# Mutations in an antibody Fv directed at a *Linum* S-protein homolog

Target, an S-protein homolog from *Linum* (possibly a single domain of it): MVIHKKLQFAAVLLATVVAALATNQPDNLPNELTVHVISNLRDKILIVHCQSESFDLGARVLEIGRGFSWGFRRKFNTHFRCDLAVEDKRLTVDAFVNGGTYRKYIYVRDSGVYGEDLIAVWRQI

Starting Fv: VH: EVQLVESGGGLVQPGGSLRLSCAASGFTFTSGDMHWVRQAPGKGLEWVASINPRFGWTSYADSVKGRFTISADTSKNTAYLQMNSLRAEDTAVYYCARETPVNEEVRGSTGRLGYWGQGTLVTVSS VL: DIQMTQSPSSLSASVGDRVTITCRASQSINNYVAWYQQKPGKAPKLLIYSVSSLQSGVPSRFSGSRSGTDFTLTISSLQPEDFATYYCQQFNNPYNTITFGQGTKVEIK

A model of the two together, with the target as the first chain:
């Protein structure tokens, strides 16, 4: 009786995991990490340029509420860095450093740049 | 096999509304951008809108901005085009299209429309 | 807003001819340029992406090139199945928008 219930529970969990995995196949990268850069700037345009040593994602132009997202598979030397520009202000933040930083969400606000917490305040160039 | 099937076309009066659907199969729906491209009778191709179904980012041609809304339902593997305030110049065959990925290590928007549906005709006429 | 002006609008050619179609961008753009073939009553088919890269399954008689703001599709030896309309397409990566040229109809002479 108890063994039968455990087998039923395990079967339900397996079916749930298989269904979840199926939503990421077949066009997704294996073990994909994602980054999102989101503009919460009022009345200002954000220019975002994210790149790694081997891949340049290109400069993007974002209005308020707009975002830019990408996925990648980690390699030994993977390092994604984003250059952010608002009017005459600039910041550079790491989106991913292998063995270190991973910022799935980067929010760009009038007061500064945020992940879970404040990453940096704006600096005038 | 990648398949894209458009539906929802038909005859509608100017000022009316219509919703197109694009049912997708044979690929992970959330892995790339979906597009709508239209072609007026005897005319060329005109890009209308795009959506990233995974992240929800959208883009629109100036000719439809404010009138058309692209959306996606990932539970149904379907993209939609809601068309409001329709005009005679919106008369066209509407294709849905899907981007092809070009990089196995990094994914982003490519604008490379490798897969197309058969199209659905929208006629806006008095 | 980037315009892609395609020329000629139509041309007549015979099997075996070398055919060249040009698409001019209204300003300097990156290499996100593609070419499509469309036959009557059918959806477009991607031929070339990133200026000069052949899509899988596309015959090697198709090639693409760039000189400044001019992008060119060449068919080195026209075949009967190549009579179609051809479109260039630009992807404006910064704004995530797409623009097509007006099309070039290739007809039997």

All structures and binding outcomes described here were computed, and none was measured experimentally.

## L:Y95I

L:Y95I ranked worse than the starting Fv, which remained the parent (H: and L: mark the antibody's heavy and light chains, each numbered sequentially, and target residues carry no prefix). In CDR-L3, L:Y95 had packed against V61, beside a main-chain hydrogen bond between L:P94 and the same target residue. The isoleucine variant could not be placed on the target with confidence. Although isoleucine is hydrophobic, it is shorter and branches near the backbone, so it may have been unable to cover V61 as the flat ring did.

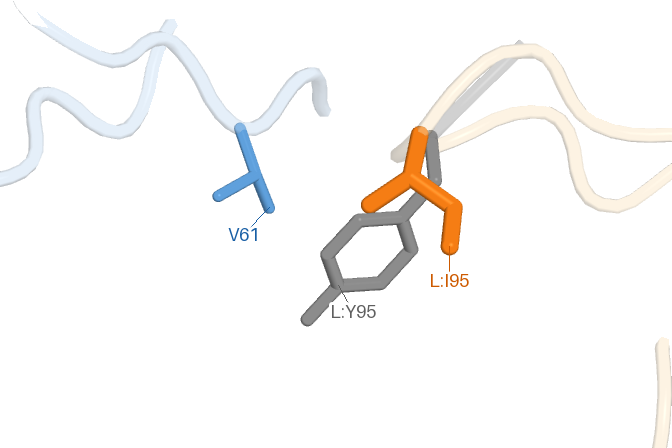
L:Y95I is overlaid on the parent's pose near V61, with the old side chain in gray, the new one in orange and target residues in blue. Dashes in these pictures mark polar contacts in a single prediction; the discussion ignores those that don't recur across predictions.

## H:F55L

Replacing H:F55 with leucine gave a design that ranked worse, and the parent was retained. This CDR-H2 phenylalanine had lain across T34, H36 and S69 on the target's strands. No reliable binding geometry emerged with leucine. Hydrophobicity alone therefore seemed insufficient, perhaps because a broad aromatic face suited this largely polar patch better than a smaller, branched side chain.

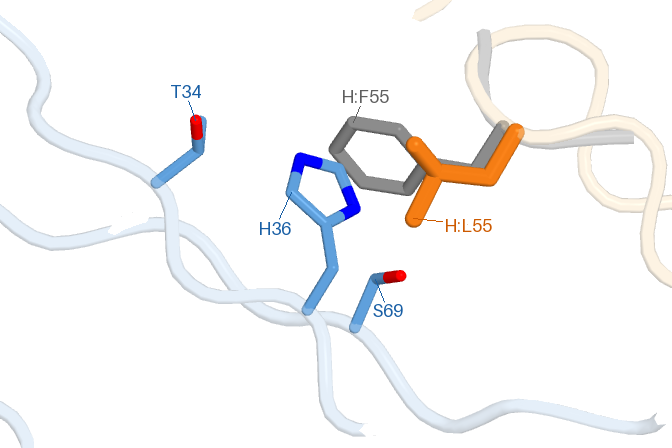
H:F55L is superimposed on the parent's pose, with target residues T34, H36 and S69.

## H:S109P

H:S109P ranked far better and became the new parent. The serine, in CDR-H3, had made no consistent contact with the target. The proline packed against F68, and its backbone formed a hydrogen bond with R60. Proline offers a nonpolar ring that sits well against aromatic side chains, and it restricts the backbone, which may have held the loop in a shape suited to the target.

Other contacts rearranged as well. The salt bridge to E32 passed from H:R54 to H:R107, while H:F55 lost its packing against T34 and S69. The improvement may thus have reflected a resettling of the wider interface along with the local gains.

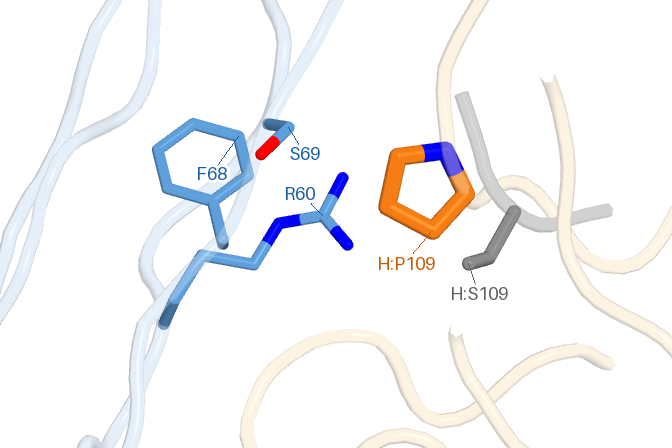
H:S109P is shown with target residues R60, F68 and S69.

## H:W57Q

The H:W57Q design ranked far worse than the parent carrying H:S109P and was discarded. In that parent, the CDR-H2 tryptophan rested on I38 and on the stretch formed by R66, G67 and F68. With glutamine, the position of the Fv on the target was uncertain. Glycine leaves the main chain exposed for a flat ring to lie against, and a flexible, polar glutamine probably could not cover either that surface or the nonpolar I38.

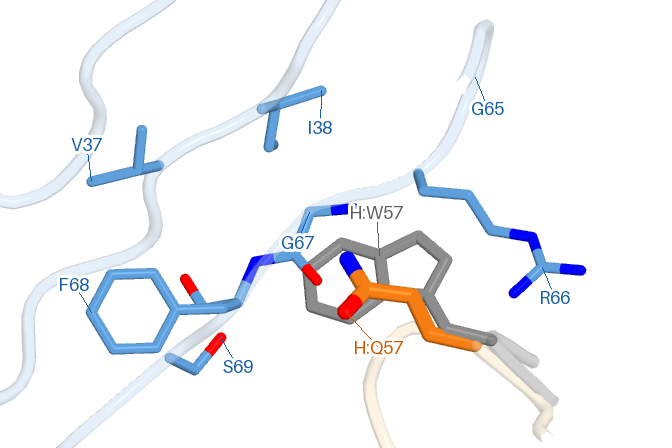
H:W57Q is laid onto the parent's pose beside target residues V37, I38 and G65 through S69.

## H:W57Y

Tyrosine at the same position, H:W57Y, also ranked far worse, leaving the parent unchanged. The mutation preserved an aromatic ring, yet no dependable model of the complex was obtained. This suggested that the patch formed by I38, R66, G67 and F68 called for the particular size and shape of tryptophan's fused rings.

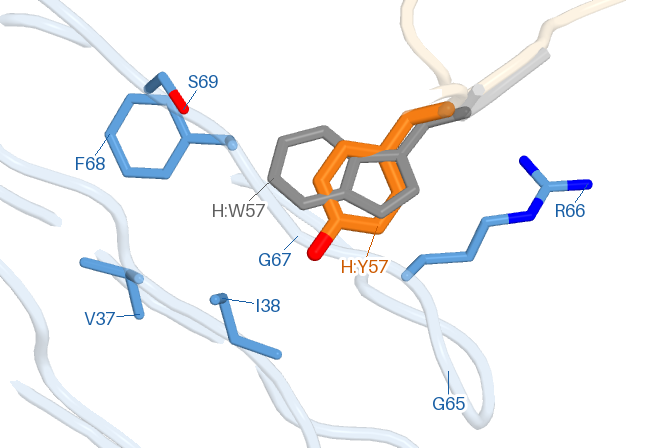
H:W57Y is overlaid on the parent's pose, with V37, I38 and G65 through S69 of the target.

## H:R107F

With H:R107F, the design ranked far worse and was not carried forward. The CDR-H3 arginine had formed a salt bridge with E32, donated a hydrogen bond to the backbone of D27 and packed against L29. Phenylalanine lost these interactions and lay against E32, G71, F72 and R73 instead, although the main-chain hydrogen bond with G71 survived. Elsewhere, L:N93 gained a hydrogen bond to R60. The new contacts apparently did not compensate for removing a positive charge and hydrogen-bond donor from an acidic part of the target.

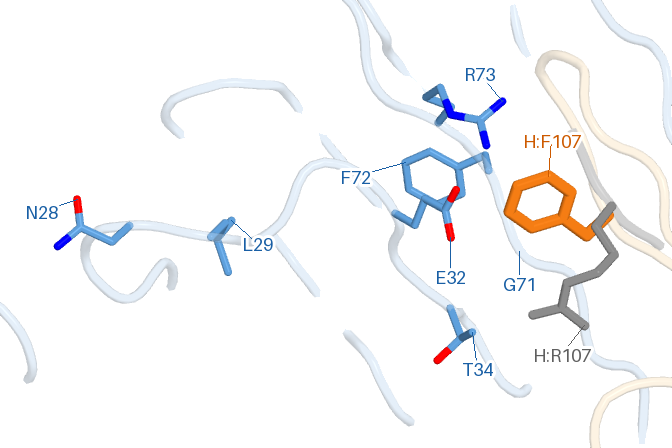
H:R107F is shown among target residues N28, L29, E32, T34, G71, F72 and R73.

## H:F55S

H:F55S ranked far worse, so phenylalanine stayed in place. In the parent of this design, H:F55 packed against H36 and Y105, both of which present rings. The serine variant yielded no well-defined complex. Serine removes nearly all of the side chain's packing surface, and together with the leucine result, this pointed to a preference for a large aromatic group.

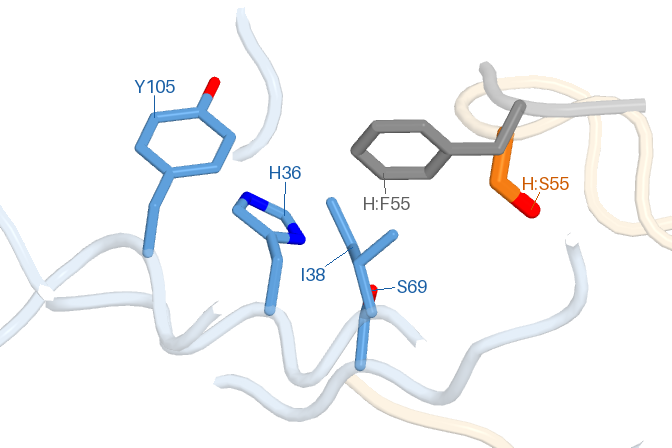
H:F55S is superimposed on the parent's pose near target residues H36, I38, S69 and Y105.

## L:F91Y

Adding a hydroxyl group through L:F91Y produced a design that ranked far worse, and it was set aside. L:F91, in CDR-L3, had only grazed R60, yet the variant could not be confidently positioned on the target. So slight a contact did not explain the result. One possibility was that the hydroxyl disturbed packing among the antibody's own loops.

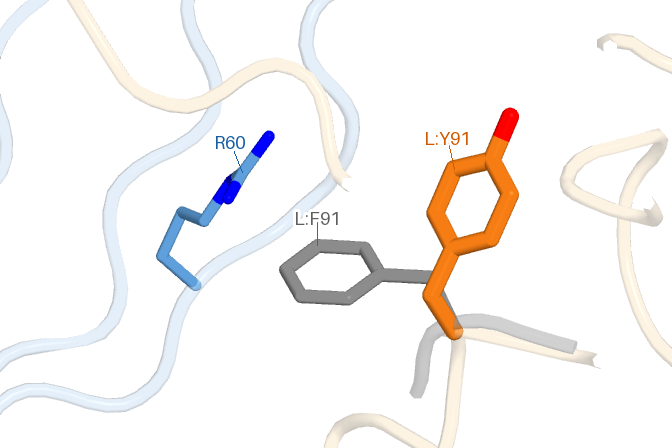
L:F91Y is laid onto the parent's pose next to target residue R60.

## H:R107Y

H:R107Y ranked far worse than the parent, which kept its arginine. Tyrosine packed against E32 and G71 and maintained the main-chain hydrogen bond with G71. However, its hydroxyl replaced neither the salt bridge to E32 nor the hydrogen bond to the D27 backbone, and the L29 contact was also lost. Both aromatic substitutions thus suggested that this site depended on arginine's charge and reach more than on bulk.

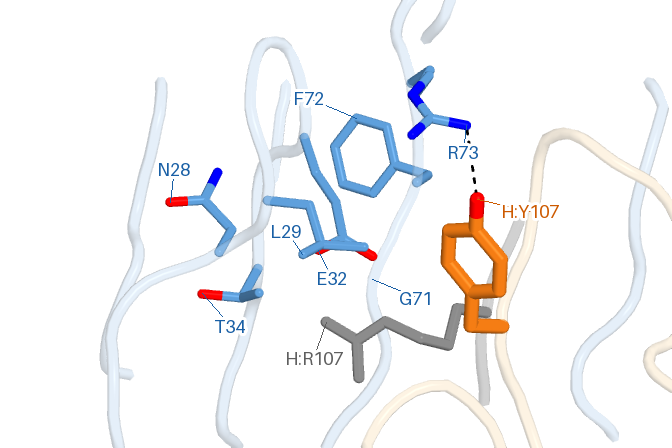
H:R107Y is shown with N28, L29, E32, T34, G71, F72 and R73 of the target.

## H:W57F

The H:W57F design ranked worse and did not replace the parent. Phenylalanine still lay against R66 and G67 but no longer reached I38 or F68. New contacts elsewhere, H:R107 packing on G71 and a hydrogen bond from L:S56 to the backbone of T23, did not offset the change. The single ring apparently covered only part of tryptophan's footprint. The setback was smaller than with tyrosine, possibly because a polar hydroxyl was an additional burden at this site.

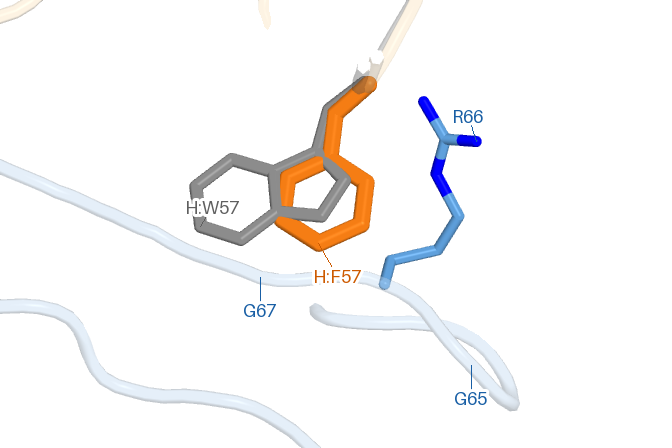
H:W57F is shown near target residues G65, R66 and G67, with the parent Fv laid onto the variant's pose.

## H:T28V

H:T28V ranked about the same as the parent and was not adopted. The CDR-H1 threonine had been in marginal contact with P26, whereas valine, similar in shape but wholly nonpolar, packed against it. H:R107 also gained packing on G71, and L:N93 on G58. These additions made no clear difference, suggesting that the contact with the P26 loop contributed little to predicted binding.

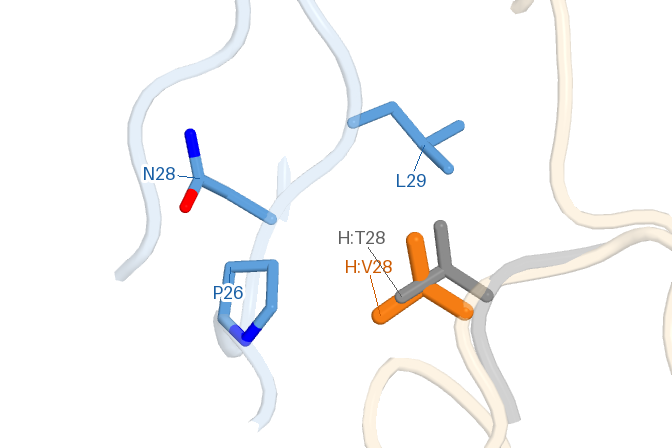
H:T28V is shown beside target residues P26, N28 and L29.

## H:G108D

Introducing aspartate with H:G108D gave a design that ranked far worse, and the parent stood. The glycine, between H:R107 and H:P109 in CDR-H3, had only brushed S69 and W70. Aspartate formed a salt bridge with R60, but the Fv shifted on the target. H:P109 lost both its hydrogen bond with R60 and its packing on F68, while H:R107 lost its hydrogen bond to the D27 backbone and gained packing on G71. The charged side chain appeared to have engaged R60 at the expense of more valuable interactions on either side.

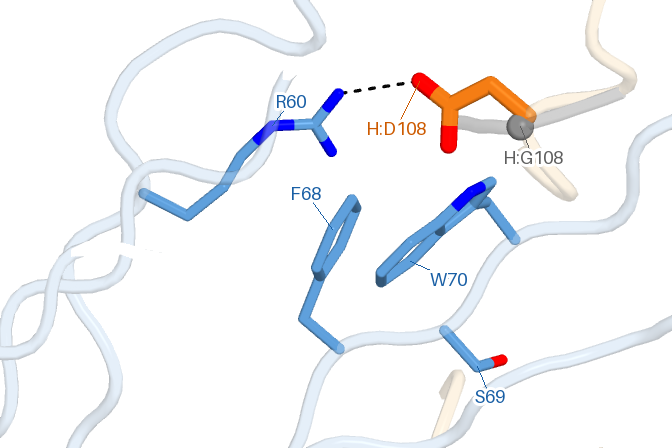
H:G108D is shown with target residues R60, F68, S69 and W70.

## H:N52Y

H:N52Y ranked better and joined H:S109P in the new parent. The CDR-H2 asparagine had scarcely reached S69, while the larger tyrosine packed against it. Packing also appeared between H:R107 and G71, H:P109 and R60, and L:N93 and G58. The G71 and G58 contacts had also arisen with the neutral H:T28V, so they were unlikely to explain the gain by themselves. More plausibly, the ring filled space over the target's strand, close to the patches covered by H:F55 and H:W57.

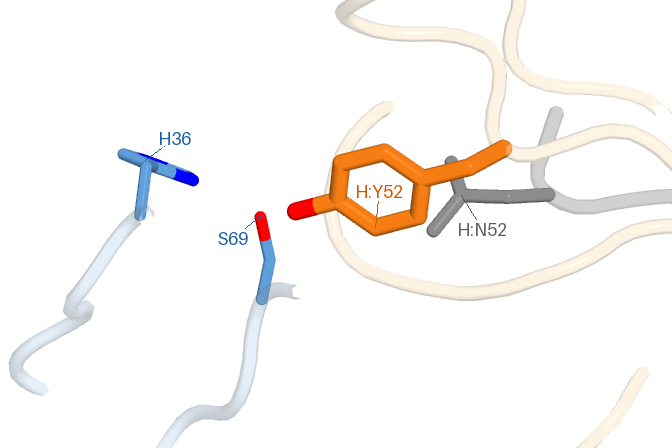
H:N52Y is shown next to H36 and S69 of the target.

## H:G108A

Made on the parent carrying H:N52Y+H:S109P, H:G108A ranked better and was kept. Glycine had lightly touched L57 and W70, and alanine did the same while also grazing R60. H:P109 lost its packing on R60, and L:N93 lost a hydrogen bond to the backbone of L57, so the contacts did not account for the improvement. Alanine may have reduced the loop's flexibility while remaining small and neutral enough to avoid the displacement seen with aspartate.

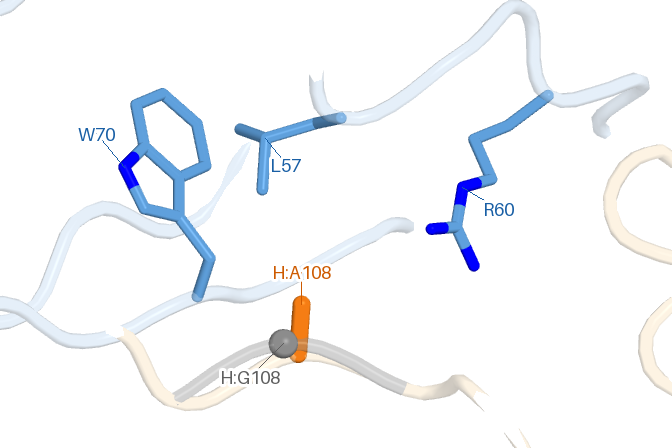
H:G108A is shown with target residues L57, R60 and W70.

## The resulting design

The best design overall was H:N52Y+H:G108A+H:S109P. It ranked far better than the starting Fv, and its interface was predicted with confidence.

Final Fv: VH: EVQLVESGGGLVQPGGSLRLSCAASGFTFTSGDMHWVRQAPGKGLEWVASIYPRFGWTSYADSVKGRFTISADTSKNTAYLQMNSLRAEDTAVYYCARETPVNEEVRAPTGRLGYWGQGTLVTVSS VL: DIQMTQSPSSLSASVGDRVTITCRASQSINNYVAWYQQKPGKAPKLLIYSVSSLQSGVPSRFSGSRSGTDFTLTISSLQPEDFATYYCQQFNNPYNTITFGQGTKVEIK

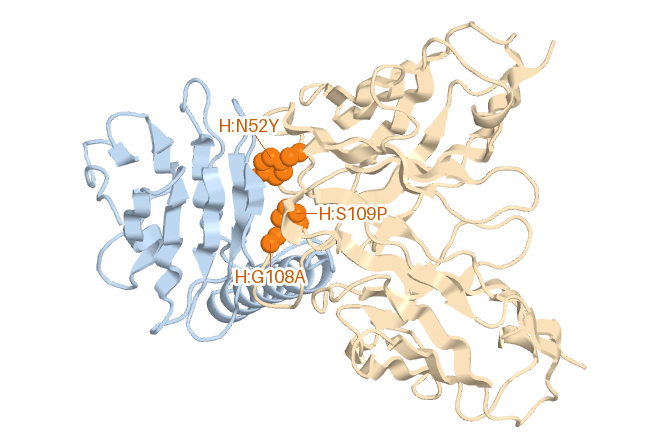
The whole final complex is shown with the target in pale blue, the Fv in pale orange and the side chains that differ from the start as orange spheres.

## What the predictions favored on this target

The predictions favored broad aromatic side chains in CDR-H2: H:W57 over I38 and R66 through F68, H:F55 against H36 and I38, and H:Y52 on S69. In CDR-L3, they preferred the ring of L:Y95 to isoleucine against V61.

In CDR-H3, they favored arginine at H:107, which in the final model formed salt bridges with D27 and E32 and a main-chain hydrogen bond with G71. The next positions were best served by a small, neutral H:A108 and a rigid H:P109, the latter packing on F68 and hydrogen bonding to R60. Further support came from salt bridges of H:R98 with D27 and H:E105 with K75, and from backbone hydrogen bonds of H:T58 with R66 and L:P94 with V61, although these positions were not varied.

The changes to avoid, by these predictions, were smaller side chains at H:55 or H:57, aromatic replacements for H:R107, aspartate at H:108 and an added hydroxyl at L:91. New contacts alone were a poor guide, since extra packing on P26 brought no benefit and a salt bridge to R60 came with the loss of neighboring interactions.